Mutational analysis of a nanobody designed against a bacterial monooxygenase

The starting design is a 115-residue nanobody modelled against a bacterial monooxygenase, with its framework and CDR2 along a target helix and its CDR3 on the neighbouring strands. All structures and outcomes described here are computed by structure prediction, and none is a laboratory measurement.

Target sequence: MNRVSSAAGRDTGISDRTPENPVRVILWCRQPTAGPADLQAAYHEVSGRLQGTEGLLGNALWESVLDPGGWLVVSEWVSFAAFRRWEQGPEHRAATAPLRPYQDATRSRTYDLYRVRAAY

Starting nanobody sequence: QVQLQESGGGLVQAGGSLRLSCAASGSISSLYDMTWYRQAPGKQREWVATMLSDGSTIYASSVEGRFTLSRDNAKNTVYLQMNSLKPEDTAVYYCNLGRWRDNYWGQGTQVTVSS

The predicted pose of the binder on its target:
Amino acid sequence: MNRVSSAAGRDTGISDRTPENPVRVILWCRQPTAGPADLQAAYHEVSGRLQGTEGLLGNALWESVLDPGGWLVVSEWVSFAAFRRWEQGPEHRAATAPLRPYQDATRSRTYDLYRVRAAY
Amino acid sequence: QVQLQESGGGLVQAGGSLRLSCAASGSISSLYDMTWYRQAPGKQREWVATMLSDGSTIYASSVEGRFTLSRDNAKNTVYLQMNSLKPEDTAVYYCNLGRWRDNYWGQGTQVTVSS
């Protein structure tokens, strides 16, 4: 799961009362012709490797209801800075490698990144 | 609210077997995967095996053919039968039931395989 740099480095962290907004990373995937089992295995493998990652709030695997064979891997991070730190770190490519064969090649980007501005 | 409790770990010689249990208390949904992970000191948590929501099973290549998942729905328990154990299987084993950010982990059970 890849990411874009932000101004998170400017937060000096003086108080718990000044958190940055969370971000969500979206990775489009397609299941193999043989079925989804290898994609599901890759997701769980990556999720184990990500356990304990600073700033990672959670992740999920979503199966598309309306586009058979389409899937999303979604993660949420406490801030853009936290995601950026992990993305720029030495382990990011190895940790996410199992999912790479299943990334949807038809999309112009392999992932997208959204800042959470409101949520109920 | 769900609590997960692993049991069945211990010390065993290489080539031996152990059966781990993950008992869930509270309401659980069969709509989500139930997963075993393991973690050795100084290493990342490694995926071991998953019982998918439809009841089928998938395994990491390092354990395939040696480990088998099963479930007893009446007891809200998933089992990991571990055969032909090797020293590299030594780790704390955790079970997991994840719902996005409502991620449930057990406390872990130690498995030690002596050579």
């Amino acid at each position: 799961m890849n990411r874009v740099s932000s101004a998170a480095g400017r937060d000096t962290g003086i108080s718990d009362r000044t958190p940055e907004n969370p971000v969500r990373v979206i990775l489009w995937c397609r299941q193999p012709t043989a079925g989804p089992a290898d994609l599901q295995a890759a997701y769980h493998e990556v999720s184990g490797r990500l356990q304990g990652t600073e700033g990672l709030l959670g992740n999920a695997l979503w199966e598309s209801v309306l586009d058979p064979g389409g899937w999303l891997v979604v993660s949420e991070w406490v801030s853009f800075a936290a995601f950026r730190r992990w993305e720029q770190g030495p382990e990011h490519r190895a940790a996410t490698a199992p999912l790479r064969p299943y990334q949807d090649a038809t999309r112009s980007r392999t992932y997208d990144l959204y800042r959470v501005r409101a949520a109920y | 609210q769900v609590q997960l409790q692993e049991s069945g770990g211990g010390l065993v010689q290489a080539g031996g077997s152990l059966r781990l249990s993950c008992a869930a208390s509270g309401s659980i949904s069969s709509l989500y995967d139930m997963t075993w992970y393991r973690q050795a000191p100084g290493k990342q948590r490694e995926w071991v095996a998953t019982m998918l929501s439809d009841g089928s099973t998938i395994y990491a290549s390092s354990v395939e053919g040696r480990f088998t998942l099963s479930r007893d729905n009446a007891k809200n328990t998933v089992y990991l039968q571990m055969n032909s154990l090797k020293p590299e299987d030594t780790a704390v084993y955790y079970c997991n039931l994840g719902r996005w950010r409502d991620n449930y982990w057990g406390q872990g059970t130690q498995v030690t395989v002596s050579s």

Residues are numbered sequentially along each chain, not by an antibody scheme, and mutations always refer to the nanobody. On the helix, the target's His44 is hydrogen bonded by the nanobody's Asp33 and, through its backbone, by Tyr37. Nanobody Trp47 and Thr50 also rest against that histidine, while Leu52 and Ile58 meet target Gln40. In CDR3, Trp100 lies across the target's Asn59, Ala60, Val74, Ser75 and Glu76, and Arg101 forms a salt bridge with the same glutamate. Framework residues Arg45 and Trp105 touch target Gln51. Each mutant is built from and compared with the current lead, initially this design.

The mutant T50W+W100F is predicted to weaken binding greatly. No reliable binding mode emerges, so its contacts cannot be read. A bulky indole may crowd target His44 where threonine fitted, and phenylalanine offers the strands less surface than tryptophan, but the two effects cannot be separated.

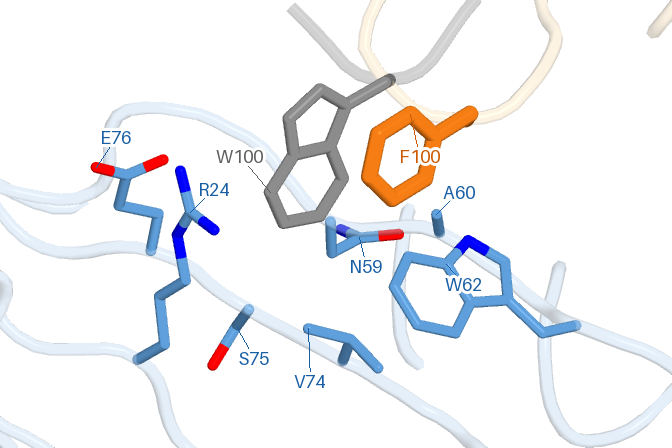
W100F superimposed on the earlier pose near target Asn59, Ala60, Val74 and Glu76, with the old side chain gray, the new one orange and target residues blue. Dashes in these pictures mark polar contacts in a single prediction; some don't hold up in repeat predictions, and the text doesn't count them.

T50S+L52G, both in CDR2, is predicted to strengthen binding and becomes the current lead. Ser50 keeps threonine's contact with target His44 and adds a hydrogen bond, while Gly52 gives up leucine's packing on target Gln40. The nanobody's Asp33 also leaves His44, and its Arg45 leaves Gln51. Removing the threonine methyl may let the hydroxyl take over as the histidine's partner, although the glycine could contribute too.

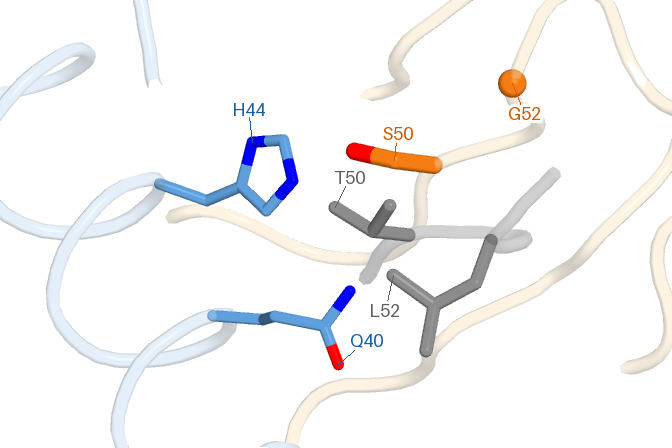
T50S+L52G with target Gln40 and His44.

For I58W+W100L, the prediction is much weaker binding. The model cannot place this nanobody with confidence. In the current lead, Ile58 fits against target Ala37 and Gln40, and Trp100 spans the strands as far as target Arg24. Leucine probably cannot replace that broad, flat ring, and the added bulk at 58 may also matter.

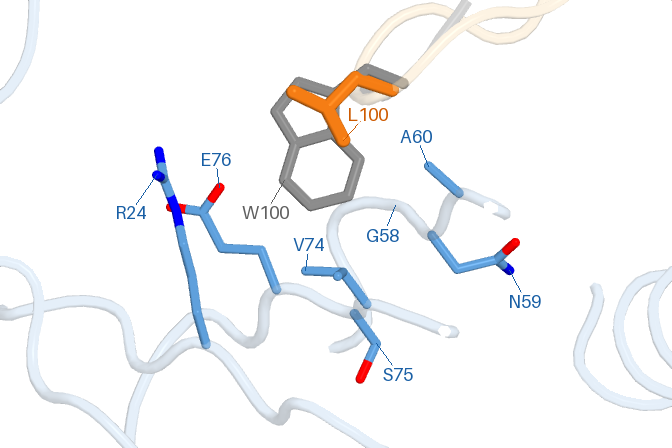
W100L overlaid on the earlier pose, with target Arg24, Asn59, Ala60, Val74 and Glu76.

T35P+R101V is likewise expected to weaken binding sharply. Val101 retains arginine's packing on target Leu57 but cannot form the salt bridge to target Glu76. Position 35, in CDR1, only grazes target His44 before and after. The lost charge pair is the visible cost, though proline could also strain the nanobody's backbone.

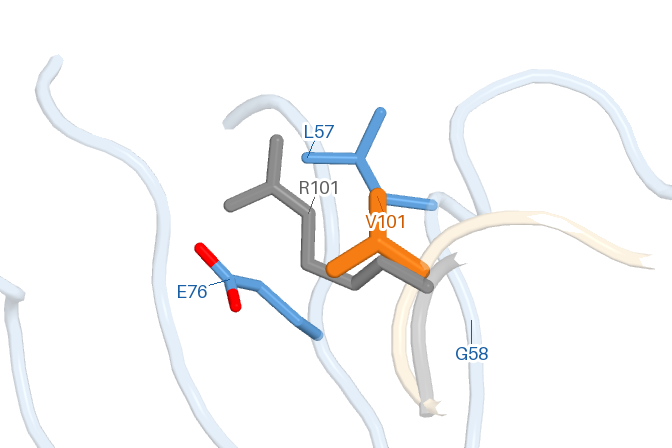
R101V beside target Leu57, Gly58 and Glu76.

Combining T35S+S50D weakens predicted binding by a wide margin. The complex has no dependable geometry. Serine is a modest change at a position that scarcely meets the target, so suspicion falls on Asp50, which puts a charge where a neutral hydroxyl bonded to target His44.

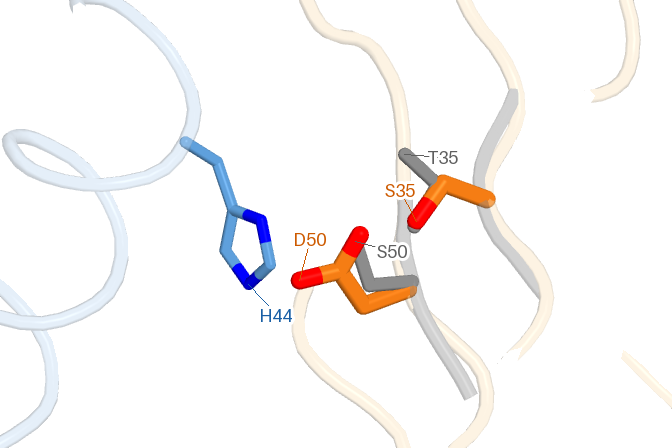
S50D and T35S placed on the earlier pose next to target His44.

T35S+W100G is predicted to weaken binding. Ser35 remains at the fringe of target His44. Gly100 merely brushes target Leu57, Gly58 and Asn59 in place of tryptophan's broad contact, and the nanobody's Arg101 stops packing on Glu76. This suggests that the indole both covers the strands and helps position its neighbour.

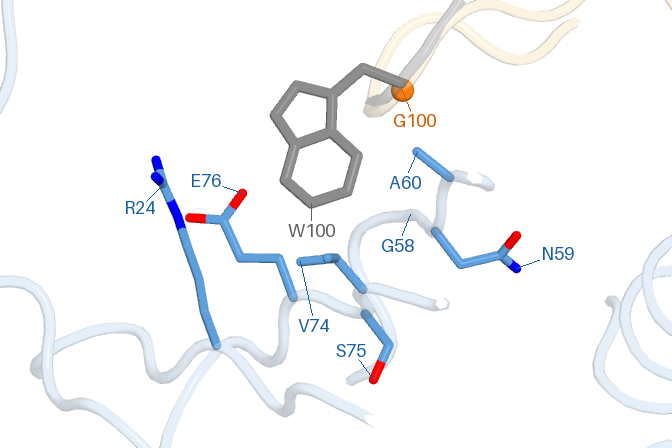
W100G with target Arg24, Asn59, Ala60, Val74 and Glu76.

With S50T+R101S, modelled binding weakens considerably. Thr50 still lies against target His44 but lacks serine's hydrogen bond. Ser101, short and uncharged, loses the salt bridge to target Glu76 and hardly reaches Leu57 and Gly58. A polar interaction thus disappears from each half of the interface.

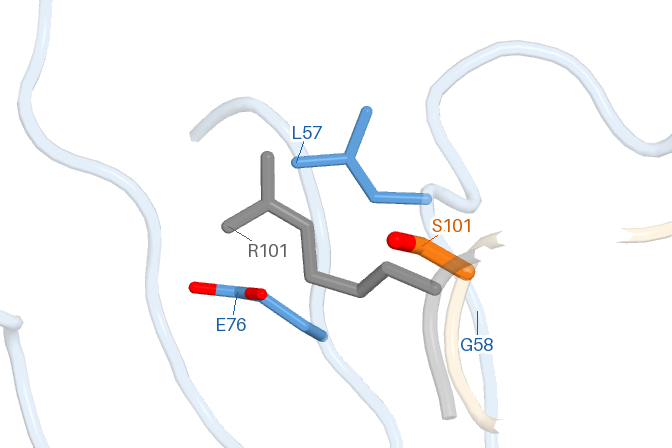
R101S near target Leu57, Gly58 and Glu76.

S50G+I58W also brings a large predicted weakening of binding. Gly50 has no stable contact with the target. Trp58 packs on and hydrogen bonds to target Gln40 but loses isoleucine's contact with Ala37. The new bond evidently does not make up for what is lost along the helix.

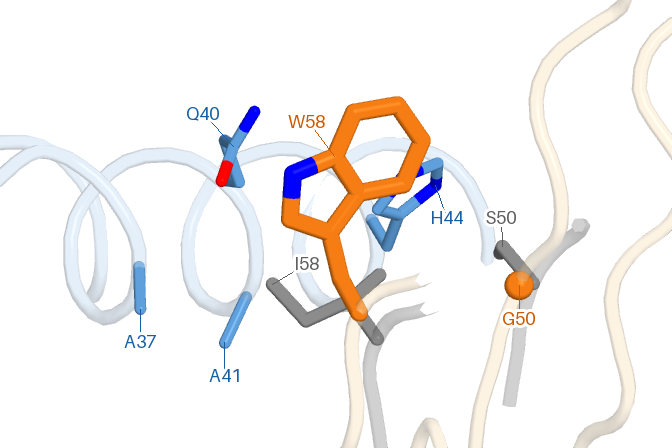
I58W and S50G against target Ala37, Gln40, Ala41 and His44.

The pair T35L+R101K is predicted to weaken binding. Lys101 preserves the salt bridge to target Glu76 and the packing on Leu57, adds contact with Gly58, and stays near the like-charged target Arg24. Leu35 is as marginal to target His44 as threonine was. These contacts do not explain the decline.

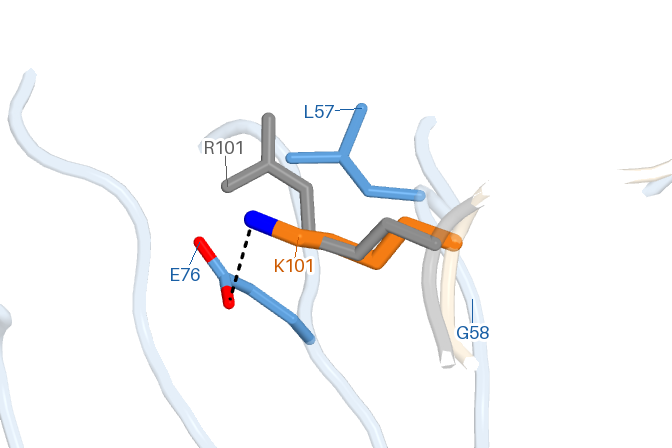
R101K alongside target Leu57, Gly58 and Glu76.

I58E+W100I leaves predicted binding far weaker. No trustworthy pose is found. Glutamate brings a charge to a spot beside target Ala37 that held a hydrocarbon, and branched isoleucine is a poor mimic of an indole, so either mutation could be responsible.

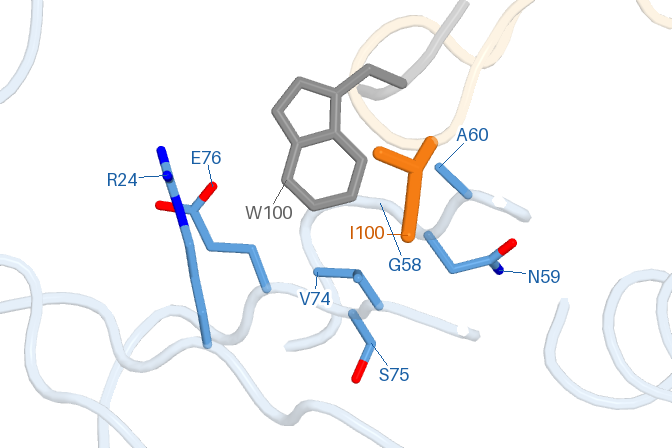
W100I superimposed on the earlier pose, with target Arg24, Asn59, Ala60, Val74 and Glu76.

S50D+R101E is computed to weaken binding severely. The nanobody moves to a different pose, in which Asp50 forms salt bridges with target Arg93 and Arg100 and makes a backbone hydrogen bond with Arg93, while Glu101 makes one with target Arg109. At the original site, Glu101 would face the negative Glu76, a repulsion that may encourage the move to a basic surface.

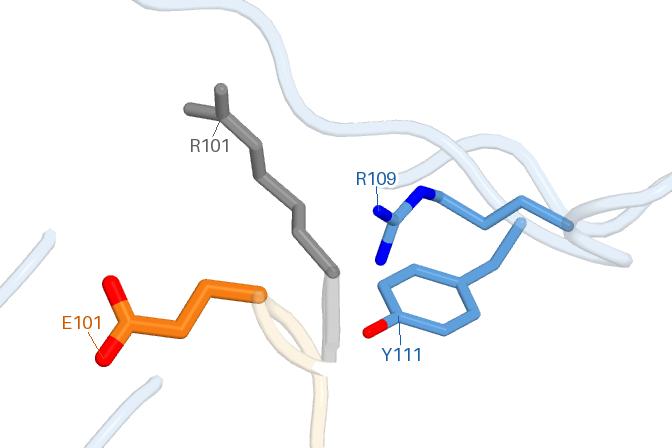
R101E near target Arg109 and Tyr111, with the earlier nanobody laid onto the new pose.

For I58M+W100Y, binding is predicted to weaken. Met58 keeps isoleucine's contacts with target Ala37 and Gln40, and the nanobody's Gln44 gains one with target Arg49. Tyr100 still covers target Asn59 and Ala60 but no longer reaches Arg24, Val74, Ser75 or Glu76. The smaller ring is the likelier cause.

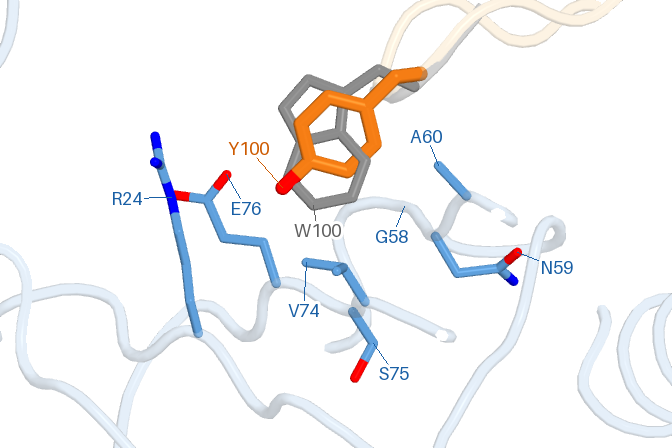
W100Y with target Arg24, Asn59, Ala60, Val74 and Glu76.

S50D+I58N weakens binding in the prediction. The pose again shifts, with Asp50 pairing with target Arg93 and Arg100, and Asn58 resting on target Ala97 instead of Ala37 and Gln40. Because this happens with the nanobody's Arg101 intact, the shared aspartate may be what draws it away from His44.

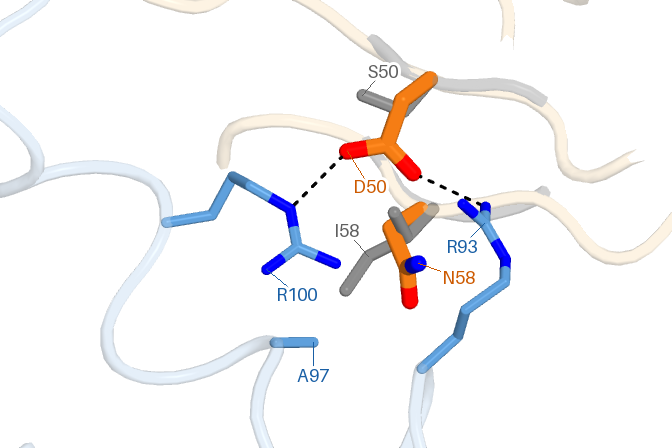
I58N and S50D near target Arg93, Ala97 and Arg100, with the earlier nanobody laid onto the new pose.

The mutant I58F+R101H is expected to weaken binding. Phe58 keeps contact with target Gln40 and exchanges Ala37 for Ala41. His101 stays on target Leu57 but offers Glu76 a hydrogen bond in place of a salt bridge. A largely neutral imidazole is plausibly a poorer partner for this carboxylate.

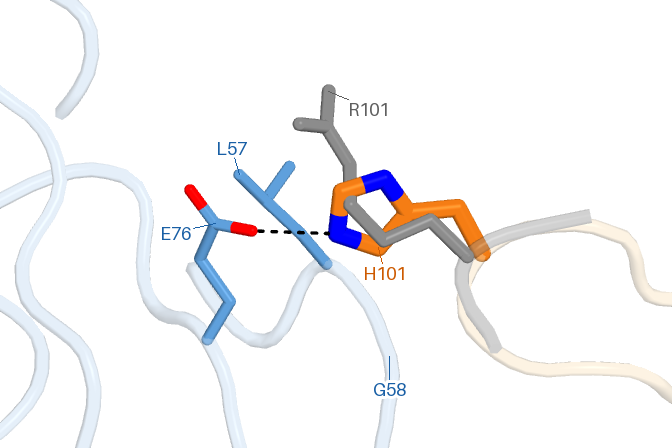
R101H beside target Leu57, Gly58 and Glu76.

With S50D+W100V, predicted binding becomes much weaker. The model settles on no convincing arrangement. Both the hydroxyl bonded to target His44 and the ring covering the strands are gone, so the loss cannot be assigned to one site.

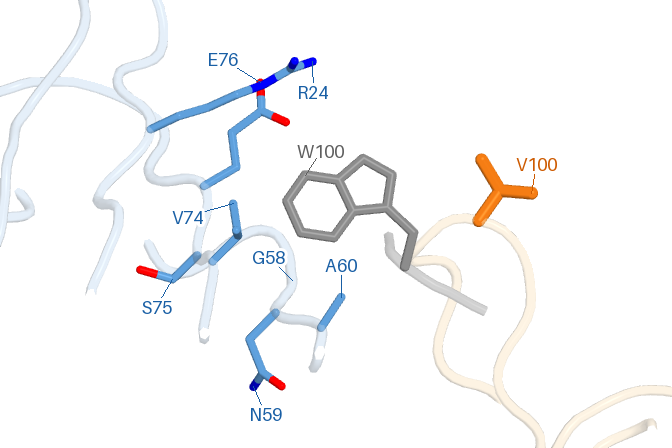
W100V overlaid on the earlier pose, with target Arg24, Asn59, Ala60, Val74 and Glu76.

I58L+R101K is predicted to strengthen binding and is carried forward as the current lead. Leu58 retains target Ala37 and Gln40 and also reaches Ala41, the kind of small nonpolar surface that suits an aliphatic side chain. Lys101 reproduces arginine's salt bridge to target Glu76 and its packing on Leu57, still close to Arg24. Neither mutation is isolated, but the result suggests that lysine was not the main problem in T35L+R101K.

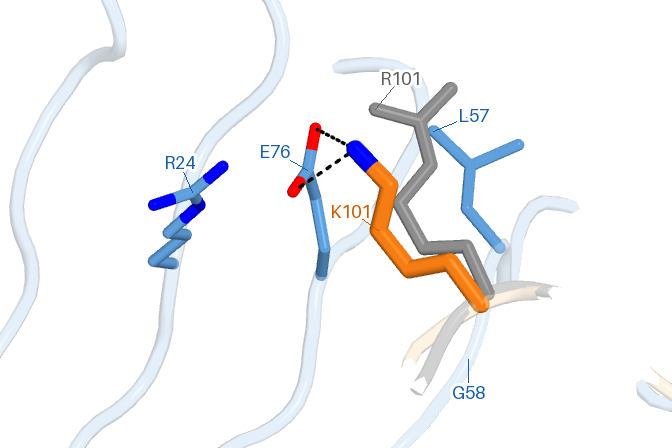
R101K with target Arg24, Leu57, Gly58 and Glu76.

T35R+L58I leaves predicted binding essentially unchanged, and the current lead is retained. Arg35 only skims target His44, as threonine did. Ile58 keeps target Ala37 and Gln40 but loses Ala41. Unless the two mutations offset each other, that extra contact is worth little by itself.

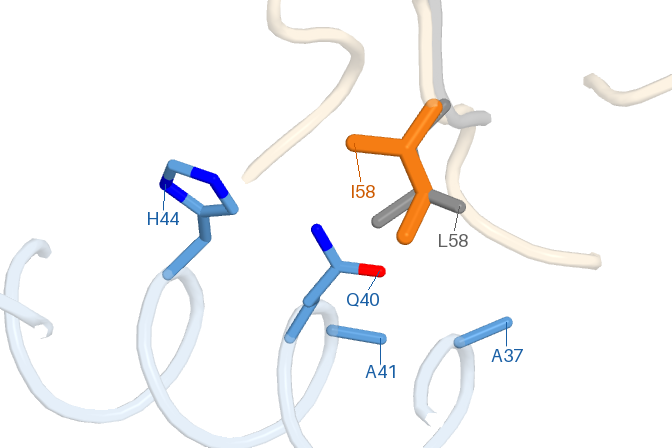
L58I against target Ala37, Gln40, Ala41 and His44.

S50T+W100Y is predicted to weaken binding substantially. Thr50 again touches target His44 without a hydrogen bond, and Tyr100 abandons tryptophan's patch for target Trp62. The nanobody's Leu58 also slips off Ala41, and its Lys101 stops packing on Glu76. Two chemically conservative changes thus appear to loosen both halves of the interface.

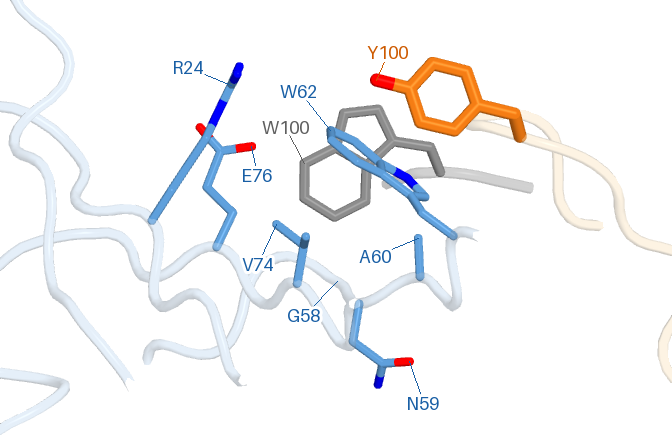
W100Y with target Asn59, Ala60, Trp62, Val74 and Glu76.

For L58I+K101S, a large weakening of binding is predicted. Ile58 loses target Ala41, and Ser101 keeps target Leu57 but not the salt bridge to Glu76. A new hydrogen bond from the nanobody's Tyr37 to the backbone of target Gly48 does not compensate. Since L58I was tolerated alongside T35R, the missing positive charge is the probable cause.

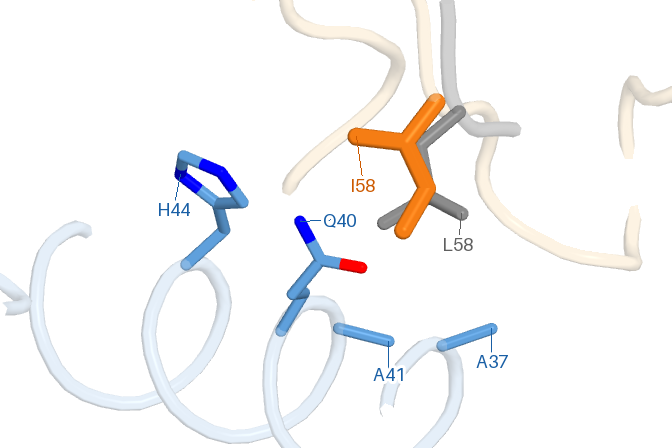
L58I near target Ala37, Gln40, Ala41 and His44.

The best design overall carries T50S+L52G+I58L+R101K. It is predicted to bind more strongly than the starting nanobody, and its interface is modelled with confidence.

Final nanobody sequence: QVQLQESGGGLVQAGGSLRLSCAASGSISSLYDMTWYRQAPGKQREWVASMGSDGSTLYASSVEGRFTLSRDNAKNTVYLQMNSLKPEDTAVYYCNLGRWKDNYWGQGTQVTVSS

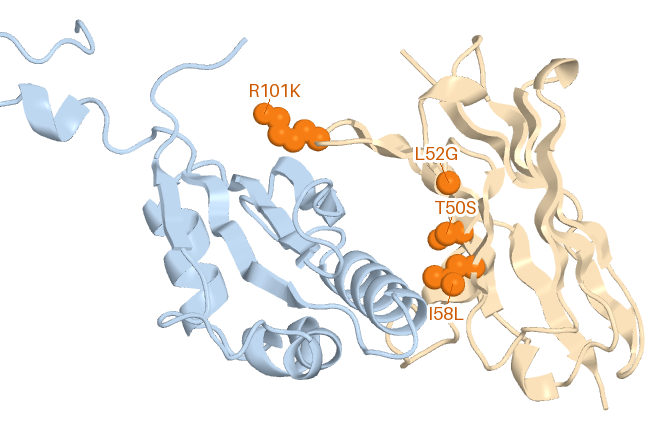
The final complex, with the target pale blue, the nanobody pale orange and the side chains that differ from the start as orange spheres.

The predictions favor a binder that holds the helix around target His44 and the adjacent strands together. On the strands, they favor tryptophan at nanobody position 100, covering target Gly58 to Ala60 and Val74 to Glu76. Beside it, position 101 needs a long, positively charged side chain, lysine or arginine, to pair with Glu76 despite the nearby target Arg24. On the helix, they favor serine at 50, hydrogen bonded to His44, and leucine or isoleucine at 58, against Ala37 and Gln40. Framework residues Tyr37, Arg45, Trp47 and Trp105, which were never varied, complete the contact from target Ala41 to Gln51. Position 52 can do without a side chain, at least alongside Ser50, and position 35 makes little direct contact.

Because the mutations came in pairs, these preferences are inferred from recurring patterns. The predictions argue against smaller replacements for Trp100, even aromatic ones, and against neutral or acidic residues at 101. They also disfavor aromatic or polar residues at 58 and any departure from serine at 50, notably aspartate, which always comes with a displaced or uncertain pose.